# Study Guide: Antibody Swaps Against a DUF4912 Domain-Containing Protein

The target is a DUF4912 domain-containing protein from Bacteroidota; the sequence shown may be only one domain of it.

Target sequence: MGSTGTVIEPVKVKPAIDLDTLVALNPALANDSYVYVHCNFRNRWRGMLIRIWSTTYLIDQATGAKSRLVHAENITLAPVWTMVPDKRDYSFLLIFEALPQSCKVFELLEDIPQAGGFHVGAILRNPSDVYHVDLT

The site combines positive charge (target Arg44, Arg46, Arg51 and Lys87) with greasy and aromatic surface (target Phe41, Trp45, Met48, Leu49, Trp81 and Leu109). Beside these lies a loop running from target Gln114 to His119.

The binder is an antibody Fv, one heavy-chain and one light-chain variable domain. Residues are numbered sequentially along each chain, not by an antibody scheme.

Starting binder: VH: QVQLKESGPGLVAPSQSLSITCTVSGFSLTSHTVNWVRQPPGKGLEWLGMIDRRGSTSYNSALKSRLSISKDNSKSQVFLKMNSLHTDDTARYYCARLDQYIIEYWGQGTTLTVSS VL: DIQMTQSPASLSASVGETVTITCRASGNIDVFLAWYQQKQGKSPQLLVYYADNLFDGVPSRFSGSGSGTQYSLKINSLQPEDFGSYYCQHSYDTPYTFGGGTKLEIK

A model of the two together, with the target as the first chain:
């Protein structure tokens, strides 16, 4: 599902998600080195279907290093589809392995065998590693 | 207002090359994919190819060896190039915007005639 | 590549009749199928998207259905302005192929 996203103002703190819930979903999330990307999918259509492929990465623009997707909240992994409410935005969360310490600018790329994977370019590294992006 | 407008040479001799420009307004080429579609006189629609927001292209398999699609984001232009023209390439050529797997906006099309 | 087989190629019907046009995909396209209407000398216009969603402004006498490989467009109570050509197209994976079209003529 293809879209160009933009970075909404960075948030300085980790998401207000219950820690016990995060650990239950993925025990590796207790490690605060993860990168959190809150996605707002902008939807103008009825019957819209989205999903996320496990081949979704953060990519350090300087080195090409890939940080792997470790968890997806409120969105299904391919091949299963998530139905988006008709003509309404839809929020989901992607959690990735740490970015390299030297990373200053990175991108989000969903690498899929079809056209139109999600992509957000030129995301500036912030101190919290919590990001909000719009996807279209 | 989202708009797409094709412009091309109108008449071209066989064996030569076609270049058609799609000029877009009301959206950025970095946010949407543009498709090319043609229609020979009295016949159906044939998908030719596309260029996505990142500049990646896909082509009609039967025409791939003769087609090239490129764009200039700063000029809001998408280019269709086709080599080794034959009379069978006579058609109306459209560019169209793809949004989340749906083509909603079409240009008016431009006619190409391939004739000596 | 996924091919779309559209039938019939041409169709004549009277005002007030109900007609159905079908498209079959050579492989699964989930629900990524659109229907277009094209009037003589004009660009195609979207009627139905994601198999069964009516585009804004399209009369409710049009309806789409189907999933997987089998899809239909139905026009209830045919009106004089409905004559023209109709095309299906999938957008599951490139190439985004069209059906061969259906020319609808009003008797």
């Amino acid at each position: 599902m293809g879209s160009t996203g933009t970075v909404i103002e960075p948030v300085k703190v980790k998401p207000a998600i219950d820690l016990d819930t995060l650990v239950a979903l993925n025990p590796a999330l207790a490690n605060d080195s993860y990168v959190y990307v809150h996605c707002n999918f902008r939807n103008r259509w009825r019957g819209m279907l989205i999903r996320i492929w496990s081949t979704t990465y953060l990519i350090d623009q300087a080195t090409g290093a890939k940080s792997r997707l470790v968890h997806a909240e409120n969105i299904t992994l391919a091949p299963v589809w998530t139905m988006v409410p008709d003509k309404r935005d839809y929020s989901f969360l992607l959690i990735f392995e740490a970015l390299p310490q030297s990373c200053k600018v990175f991108e989000l790329l969903e690498d899929i065998p079809q056209a139109g994977g999600f992509h957000v370019g030129a995301i500036l590294r912030n101190p919290s590693d919590v990001y909000h992006v719009d996807l279209t | 207002q989202v708009q797409l407008k094709e412009s091309g040479p109108g008449l071209v001799a066989p064996s030569q090359s076609l270049s058609i420009t799609c000029t877009v307004s009301g959206f950025s080429l970095t946010s949407h994919t543009v498709n090319w579609v043609r229609q020979p006189p009295g016949k159906g629609l044939e998908w030719l190819g596309m260029i996505d927001r990142r500049g990646s292209t896909s082509y009609n398999s039967a025409l791939k060896s003769r087609l090239s699609i490129s764009k200039d984001n700063s000029k809001s232009q998408v280019f269709l190039k086709m080599n080794s023209l034959h009379t069978d390439d006579t058609a109306r050529y459209y560019c169209a915007r793809l949004d989340q797997y749906i083509i909603e906006y079409w240009g008016q099309g431009t006619t190409l005639t391939v004739s000596s | 590549d996924i091919q779309m087989t559209q039938s019939p190629a041409s169709l004549s019907a009277s005002v007030g009749e109900t007609v159905t046009i079908t498209c079959r995909a050579s492989g699964n396209i989930d629900v990524f199928l659109a229907w277009y209407q094209q009037k003589q000398g004009k660009s195609p216009q979207l009627l139905v998207y994601y198999a069964d969603n009516l585009f804004d402004g399209v009369p409710s006498r049009f309806s789409g259905s189907g999933s997987g490989t089998q899809y239909s467009l139905k026009i209830n109570s045919l009106q004089p302005e409905d004559f023209g050509s109709y095309y299906c197209q999938h957008s599951y994976d490139t190439p985004y192929t069209f059906g061969g079209g259906t020319k609808l003529e009003i008797k």

Every structure and every binding outcome below is computed, not measured, so "stronger" and "weaker" are forecasts. Each mutant is compared with the baseline, the best design so far.

## Light-chain leucine in place of Phe55

Problem: Light-chain Phe55, in CDR-L2, packs against target Trp45. The swap puts leucine in place of Phe55. What happens to binding?

Solution: The mutant is expected to bind about as well as the baseline, which stays as it is. Leu55 only grazes target Trp45 and Arg46, while heavy-chain Arg54 gains a salt bridge with target Glu107. Leucine is still greasy, which may be enough at this spot.

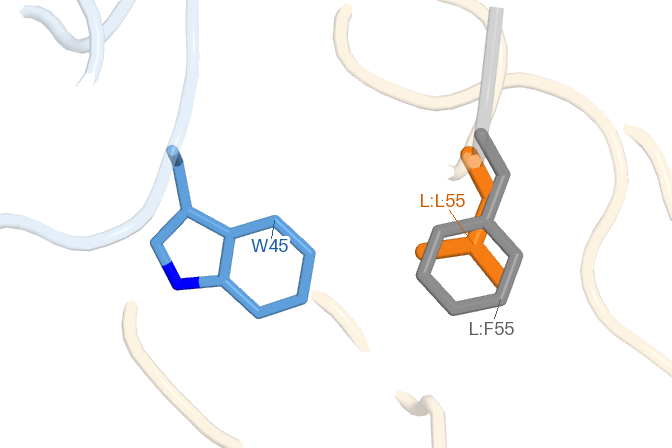
Light-chain leucine in place of Phe55 near target Trp45, with the old side chain gray, the new one orange and the target's residues blue. Only one of the repeated predictions is pictured each time, with dashes for its possible hydrogen bonds; only those that persist from model to model count as bonds in the text.

## Light-chain lysine in place of Tyr49

Problem: Light-chain Tyr49 is a framework residue that packs on target Trp45 and Arg46, and its side chain hydrogen-bonds to the backbone of Arg46. The swap puts lysine in place of Tyr49. Does the site accept it?

Solution: This mutant is expected to be a far weaker binder, and the baseline is kept. The model cannot place it on the target with confidence, so no new contacts can be read. A likely reason is that lysine gives up the aromatic ring and brings positive charge towards target Arg46.

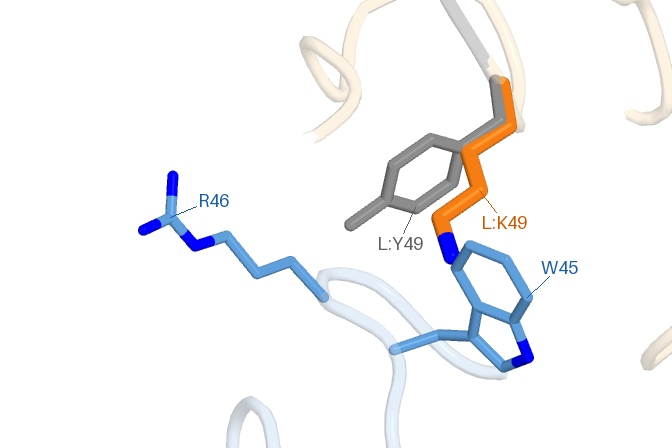
Light-chain lysine in place of Tyr49, laid onto the earlier design's pose, with target Trp45 and Arg46.

## Heavy-chain isoleucine in place of Arg97

Problem: Heavy-chain Arg97, in CDR-H3, sits close to target Arg44, a residue of the same charge. The swap puts isoleucine in place of Arg97. Does removing that charge help?

Solution: A weaker binder is expected, so the baseline does not change. Ile97 makes no lasting contact with the target. Nearby, heavy-chain Gln100 trades its hydrogen bonds to Trp45 and the Arg42 backbone for one to the Thr136 backbone, and light-chain Asp93 no longer packs on Gln114. Those shifts may contribute, but the contacts do not settle why the arginine is preferred.

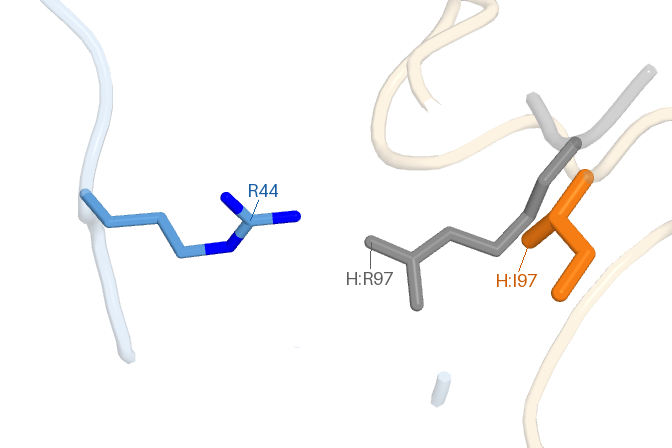
Heavy-chain isoleucine in place of Arg97 near target Arg44.

## Heavy-chain arginine in place of Tyr101

Problem: Heavy-chain Tyr101, in CDR-H3, packs on target Met1, and its side chain hydrogen-bonds to that residue's backbone. The swap puts arginine in place of Tyr101. Is the tyrosine worth keeping?

Solution: The mutant is expected to be a stronger binder and becomes the new baseline. Arg101 leaves Met1 and lies near target Arg51, a like charge that should not help in itself. Heavy-chain Arg53 and Gln100 now both hydrogen-bond to the Thr136 backbone, though Gln100 loses its bonds to Trp45 and the Arg42 backbone. The contacts leave the gain largely unexplained.

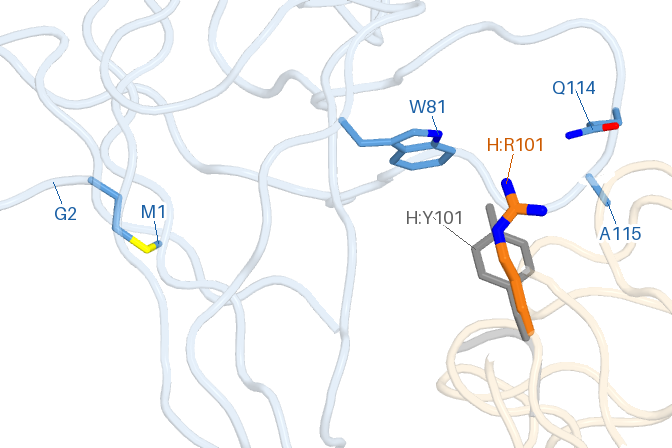
Heavy-chain arginine in place of Tyr101, with target Met1, Gly2, Trp81, Gln114 and Ala115.

## Light-chain leucine in place of Phe55, on the Arg101 baseline

Problem: Light-chain Phe55 still packs on target Trp45. The same swap, leucine in place of Phe55, is now made beside heavy-chain Arg101. Does the new background alter the answer?

Solution: No real difference from the baseline is expected, and the baseline stands. Leu55 again makes only slight contact with target Trp45 and Arg46. As before, a smaller greasy side chain seems to be tolerated.

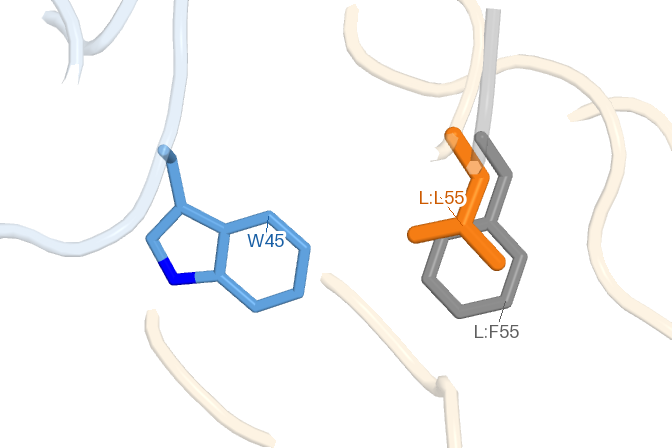
Light-chain leucine in place of Phe55 near target Trp45, on the Arg101 baseline.

## Light-chain phenylalanine in place of Tyr92

Problem: Light-chain Tyr92, in CDR-L3, makes only light contact with target Gln114. The swap puts phenylalanine in place of Tyr92, which removes a hydroxyl and keeps the ring. Does the hydroxyl matter?

Solution: Binding is expected to stay about level, so the baseline carries on unchanged. Phe92 touches Gln114 just as lightly. The hydroxyl was making no clear contact with the target, which probably explains why little is lost.

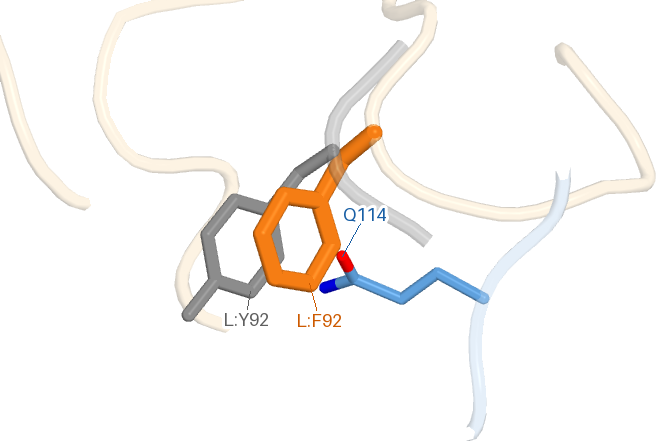
Light-chain phenylalanine in place of Tyr92 near target Gln114.

## Light-chain proline in place of Phe55

Problem: Light-chain Phe55 packs on target Trp45. This swap goes further than leucine, putting proline in place of Phe55. Can the position lose its ring and most of its reach?

Solution: Again the mutant is expected to roughly match the baseline, which is retained. Pro55 has no steady contact with the target, and heavy-chain Asp99 loses its hydrogen bond to Trp45 and its packing there. Light-chain Tyr50 now packs on target Leu49, which may offset part of the loss.

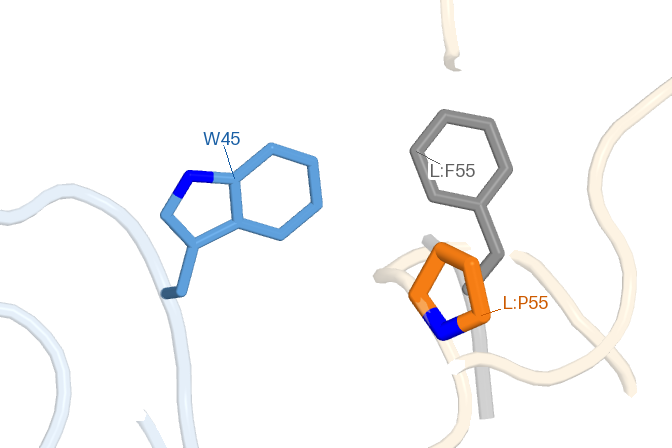
Light-chain proline in place of Phe55 near target Trp45.

## Heavy-chain tyrosine in place of Arg54

Problem: Heavy-chain Arg54, in CDR-H2, packs on target Leu109 and His119. The swap puts tyrosine in place of Arg54. Can an aromatic residue do the arginine's job?

Solution: The two are expected to bind about equally, and the baseline holds. Tyr54 packs on His119 and its side chain hydrogen-bonds to that residue's backbone, but the contact with Leu109 goes. Tyrosine is large and partly polar, so it can plausibly stand in for arginine here.

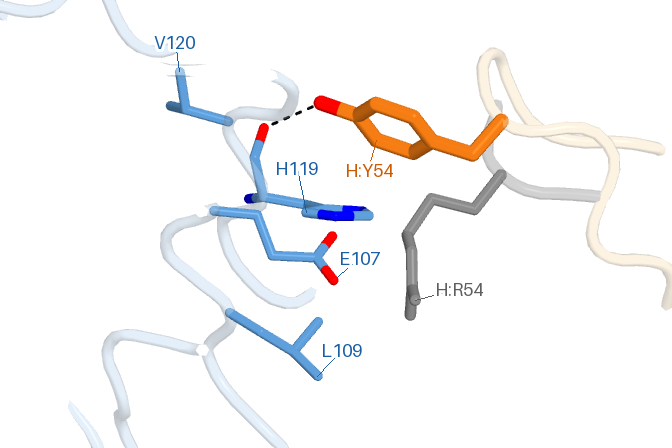
Heavy-chain tyrosine in place of Arg54, with target Glu107, Leu109, His119 and Val120.

## Heavy-chain glutamate in place of Asp99

Problem: Heavy-chain Asp99, in CDR-H3, forms a salt bridge with target Arg44, and it also hydrogen-bonds to and packs on Trp45. The swap puts glutamate in place of Asp99. Does the longer acid matter?

Solution: Hardly any change in binding is expected, and the baseline is not replaced. Glu99 keeps all three of those interactions. The shared negative charge, well matched to Arg44, probably counts for more than side-chain length.

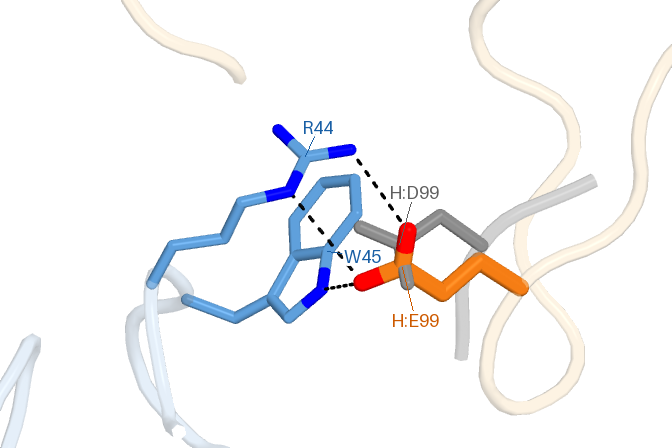
Heavy-chain glutamate in place of Asp99, with target Arg44 and Trp45.

## Light-chain glutamine in place of Thr94

Problem: Light-chain Thr94, in CDR-L3, has no steady contact with the target. The swap puts glutamine in place of Thr94. Can a longer polar side chain find something to hold?

Solution: A stronger binder is expected, and this mutant becomes the baseline, carrying both Arg101 and Gln94. Gln94 packs on target Gln114 and Ala115, its side chain hydrogen-bonds to the Ala115 backbone, and its own backbone hydrogen-bonds to Gln114. Heavy-chain Ser31 and Asp52 also gain contacts, with Thr136 and Gly116, while light-chain Leu54 and Asp56 lose theirs with Arg46. Glutamine's extra length and polarity likely let it reach the loop.

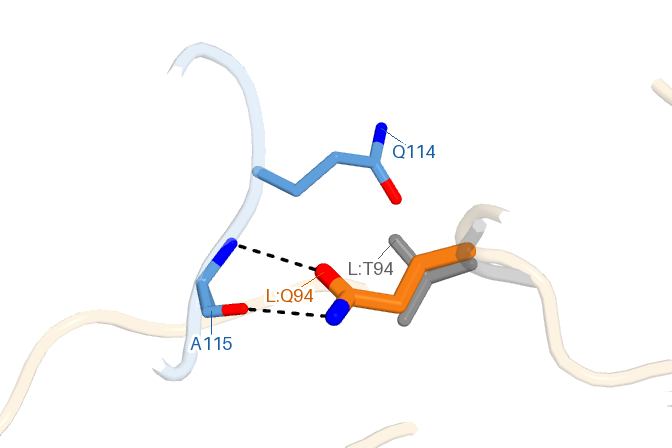
Light-chain glutamine in place of Thr94, with target Gln114 and Ala115.

## Heavy-chain leucine in place of Arg54

Problem: Heavy-chain Arg54 packs on target Leu109 and His119. The swap puts leucine in place of Arg54. Is greasy contact sufficient here?

Solution: The mutant is expected to be a weaker binder, leaving the baseline in place. Leu54 still packs on His119 but not on Leu109, and the whole predicted pose moves. Heavy-chain Ser31 and Asp52 lose their contacts with Thr136 and Gly116. Leucine is smaller than arginine or tyrosine and has no polar group, which may be why it falls short.

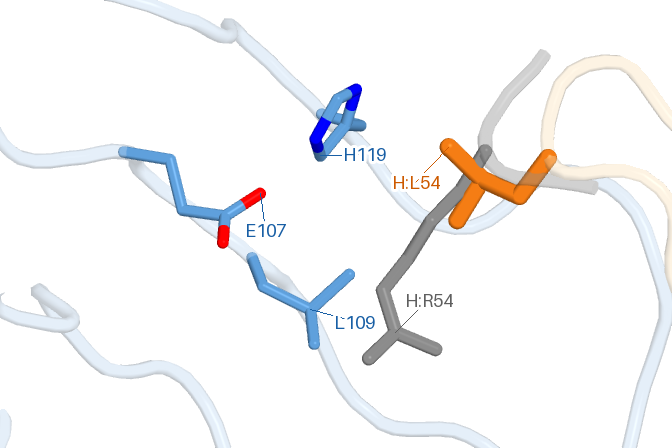
Heavy-chain leucine in place of Arg54, with target Glu107, Leu109 and His119.

## Light-chain glutamate in place of Asn53

Problem: Light-chain Asn53, in CDR-L2, packs on target Arg46. The swap puts glutamate in place of Asn53, setting a negative charge beside a positive one. Does it pay off?

Solution: Weaker binding is expected, and the baseline survives. Glu53 does form a salt bridge with Arg46 and packs on Arg46 and Gly47. Elsewhere, heavy-chain Ser31, Asp52 and Arg53 lose contacts with Thr136, Gly116 and His119. Those losses may outweigh the new salt bridge.

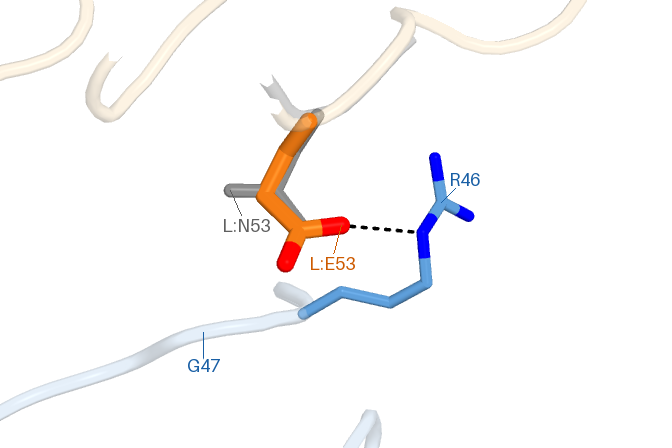
Light-chain glutamate in place of Asn53, with target Arg46 and Gly47.

## Light-chain tryptophan in place of Phe55

Problem: Light-chain Phe55 packs on target Trp45. The swap puts tryptophan in place of Phe55, giving a larger aromatic surface. Is more ring better?

Solution: This one is expected to be a weaker binder than the baseline, which remains. Trp55 still packs on Trp45, but heavy-chain Ser31, Asp52 and Arg53 lose the same contacts as in the glutamate mutant. The added bulk may be hard to fit, whereas the smaller leucine and proline cost little on an earlier baseline.

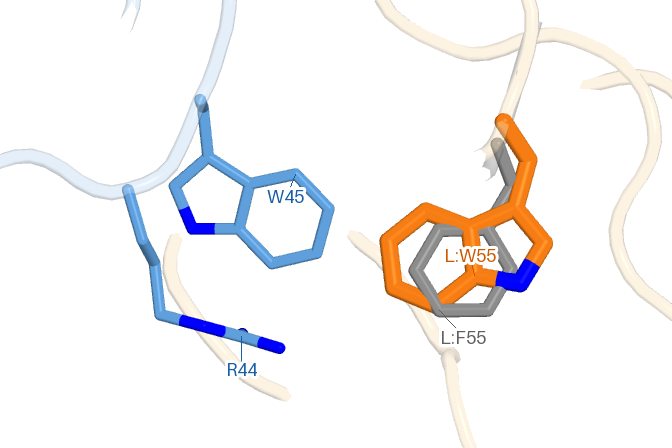
Light-chain tryptophan in place of Phe55, with target Arg44 and Trp45.

## Light-chain serine in place of Asn53

Problem: Light-chain Asn53 packs on target Arg46. The swap puts serine in place of Asn53, which is smaller but still polar. Is polarity all the position needs?

Solution: A far weaker binder is expected, and the baseline is unchanged. Ser53 merely brushes target Arg46 and Gly47, and heavy-chain Ser31 and Asp52 lose contacts with Thr136 and Gly116. Serine is probably too short to replace asparagine's packing, though so large a drop is not fully explained by these contacts.

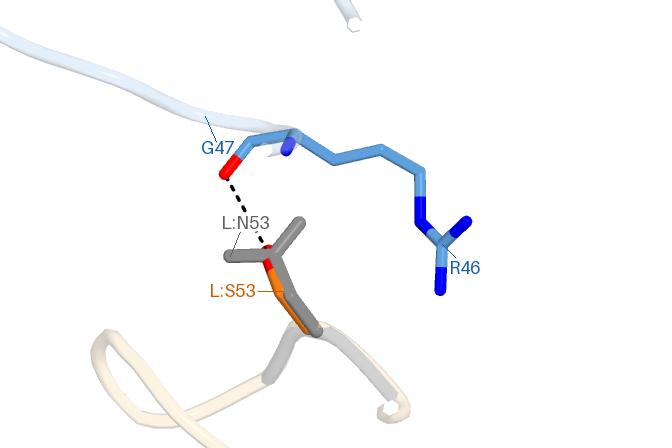
Light-chain serine in place of Asn53, the old binder laid onto the new pose, with target Arg46 and Gly47.

## The best design

The overall best design carries two swaps, heavy-chain arginine in place of Tyr101 and light-chain glutamine in place of Thr94. It is expected to be a far stronger binder than the start.

Best binder: VH: QVQLKESGPGLVAPSQSLSITCTVSGFSLTSHTVNWVRQPPGKGLEWLGMIDRRGSTSYNSALKSRLSISKDNSKSQVFLKMNSLHTDDTARYYCARLDQRIIEYWGQGTTLTVSS VL: DIQMTQSPASLSASVGETVTITCRASGNIDVFLAWYQQKQGKSPQLLVYYADNLFDGVPSRFSGSGSGTQYSLKINSLQPEDFGSYYCQHSYDQPYTFGGGTKLEIK

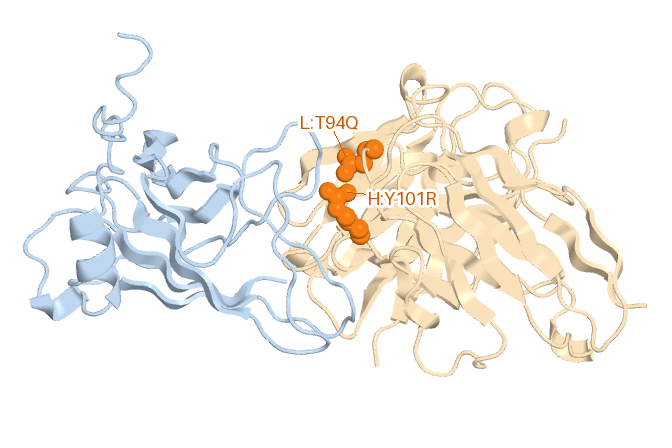
The whole final complex, target pale blue and binder pale orange, with the side chains that differ from the start as orange spheres.

## What this target wants from a binder

The predictions favor acids facing target Arg44: heavy-chain Asp99 or Glu99 serves equally, and Glu104, never varied, makes the same kind of salt bridge. They favor an aromatic at light-chain 49, against target Trp45 and Arg46, and disfavor lysine there. At light-chain 53, asparagine is preferred to both serine and glutamate, so a new salt bridge is no guarantee of a gain.

Light-chain 55 tolerates phenylalanine, leucine or proline, but tryptophan looks too much. Heavy-chain 54 suits arginine or tyrosine better than leucine, though these were compared on different baselines. At light-chain 94, a longer polar side chain that reaches target Gln114 and Ala115 is favored over threonine. Arginine is favored at heavy-chain 97 over isoleucine and at 101 over tyrosine, for reasons the contacts leave open.

What to avoid, on these predictions, is extra positive charge at light-chain 49, added bulk at light-chain 55, and swaps judged by their own contacts alone, since several weaker mutants also lose contacts elsewhere.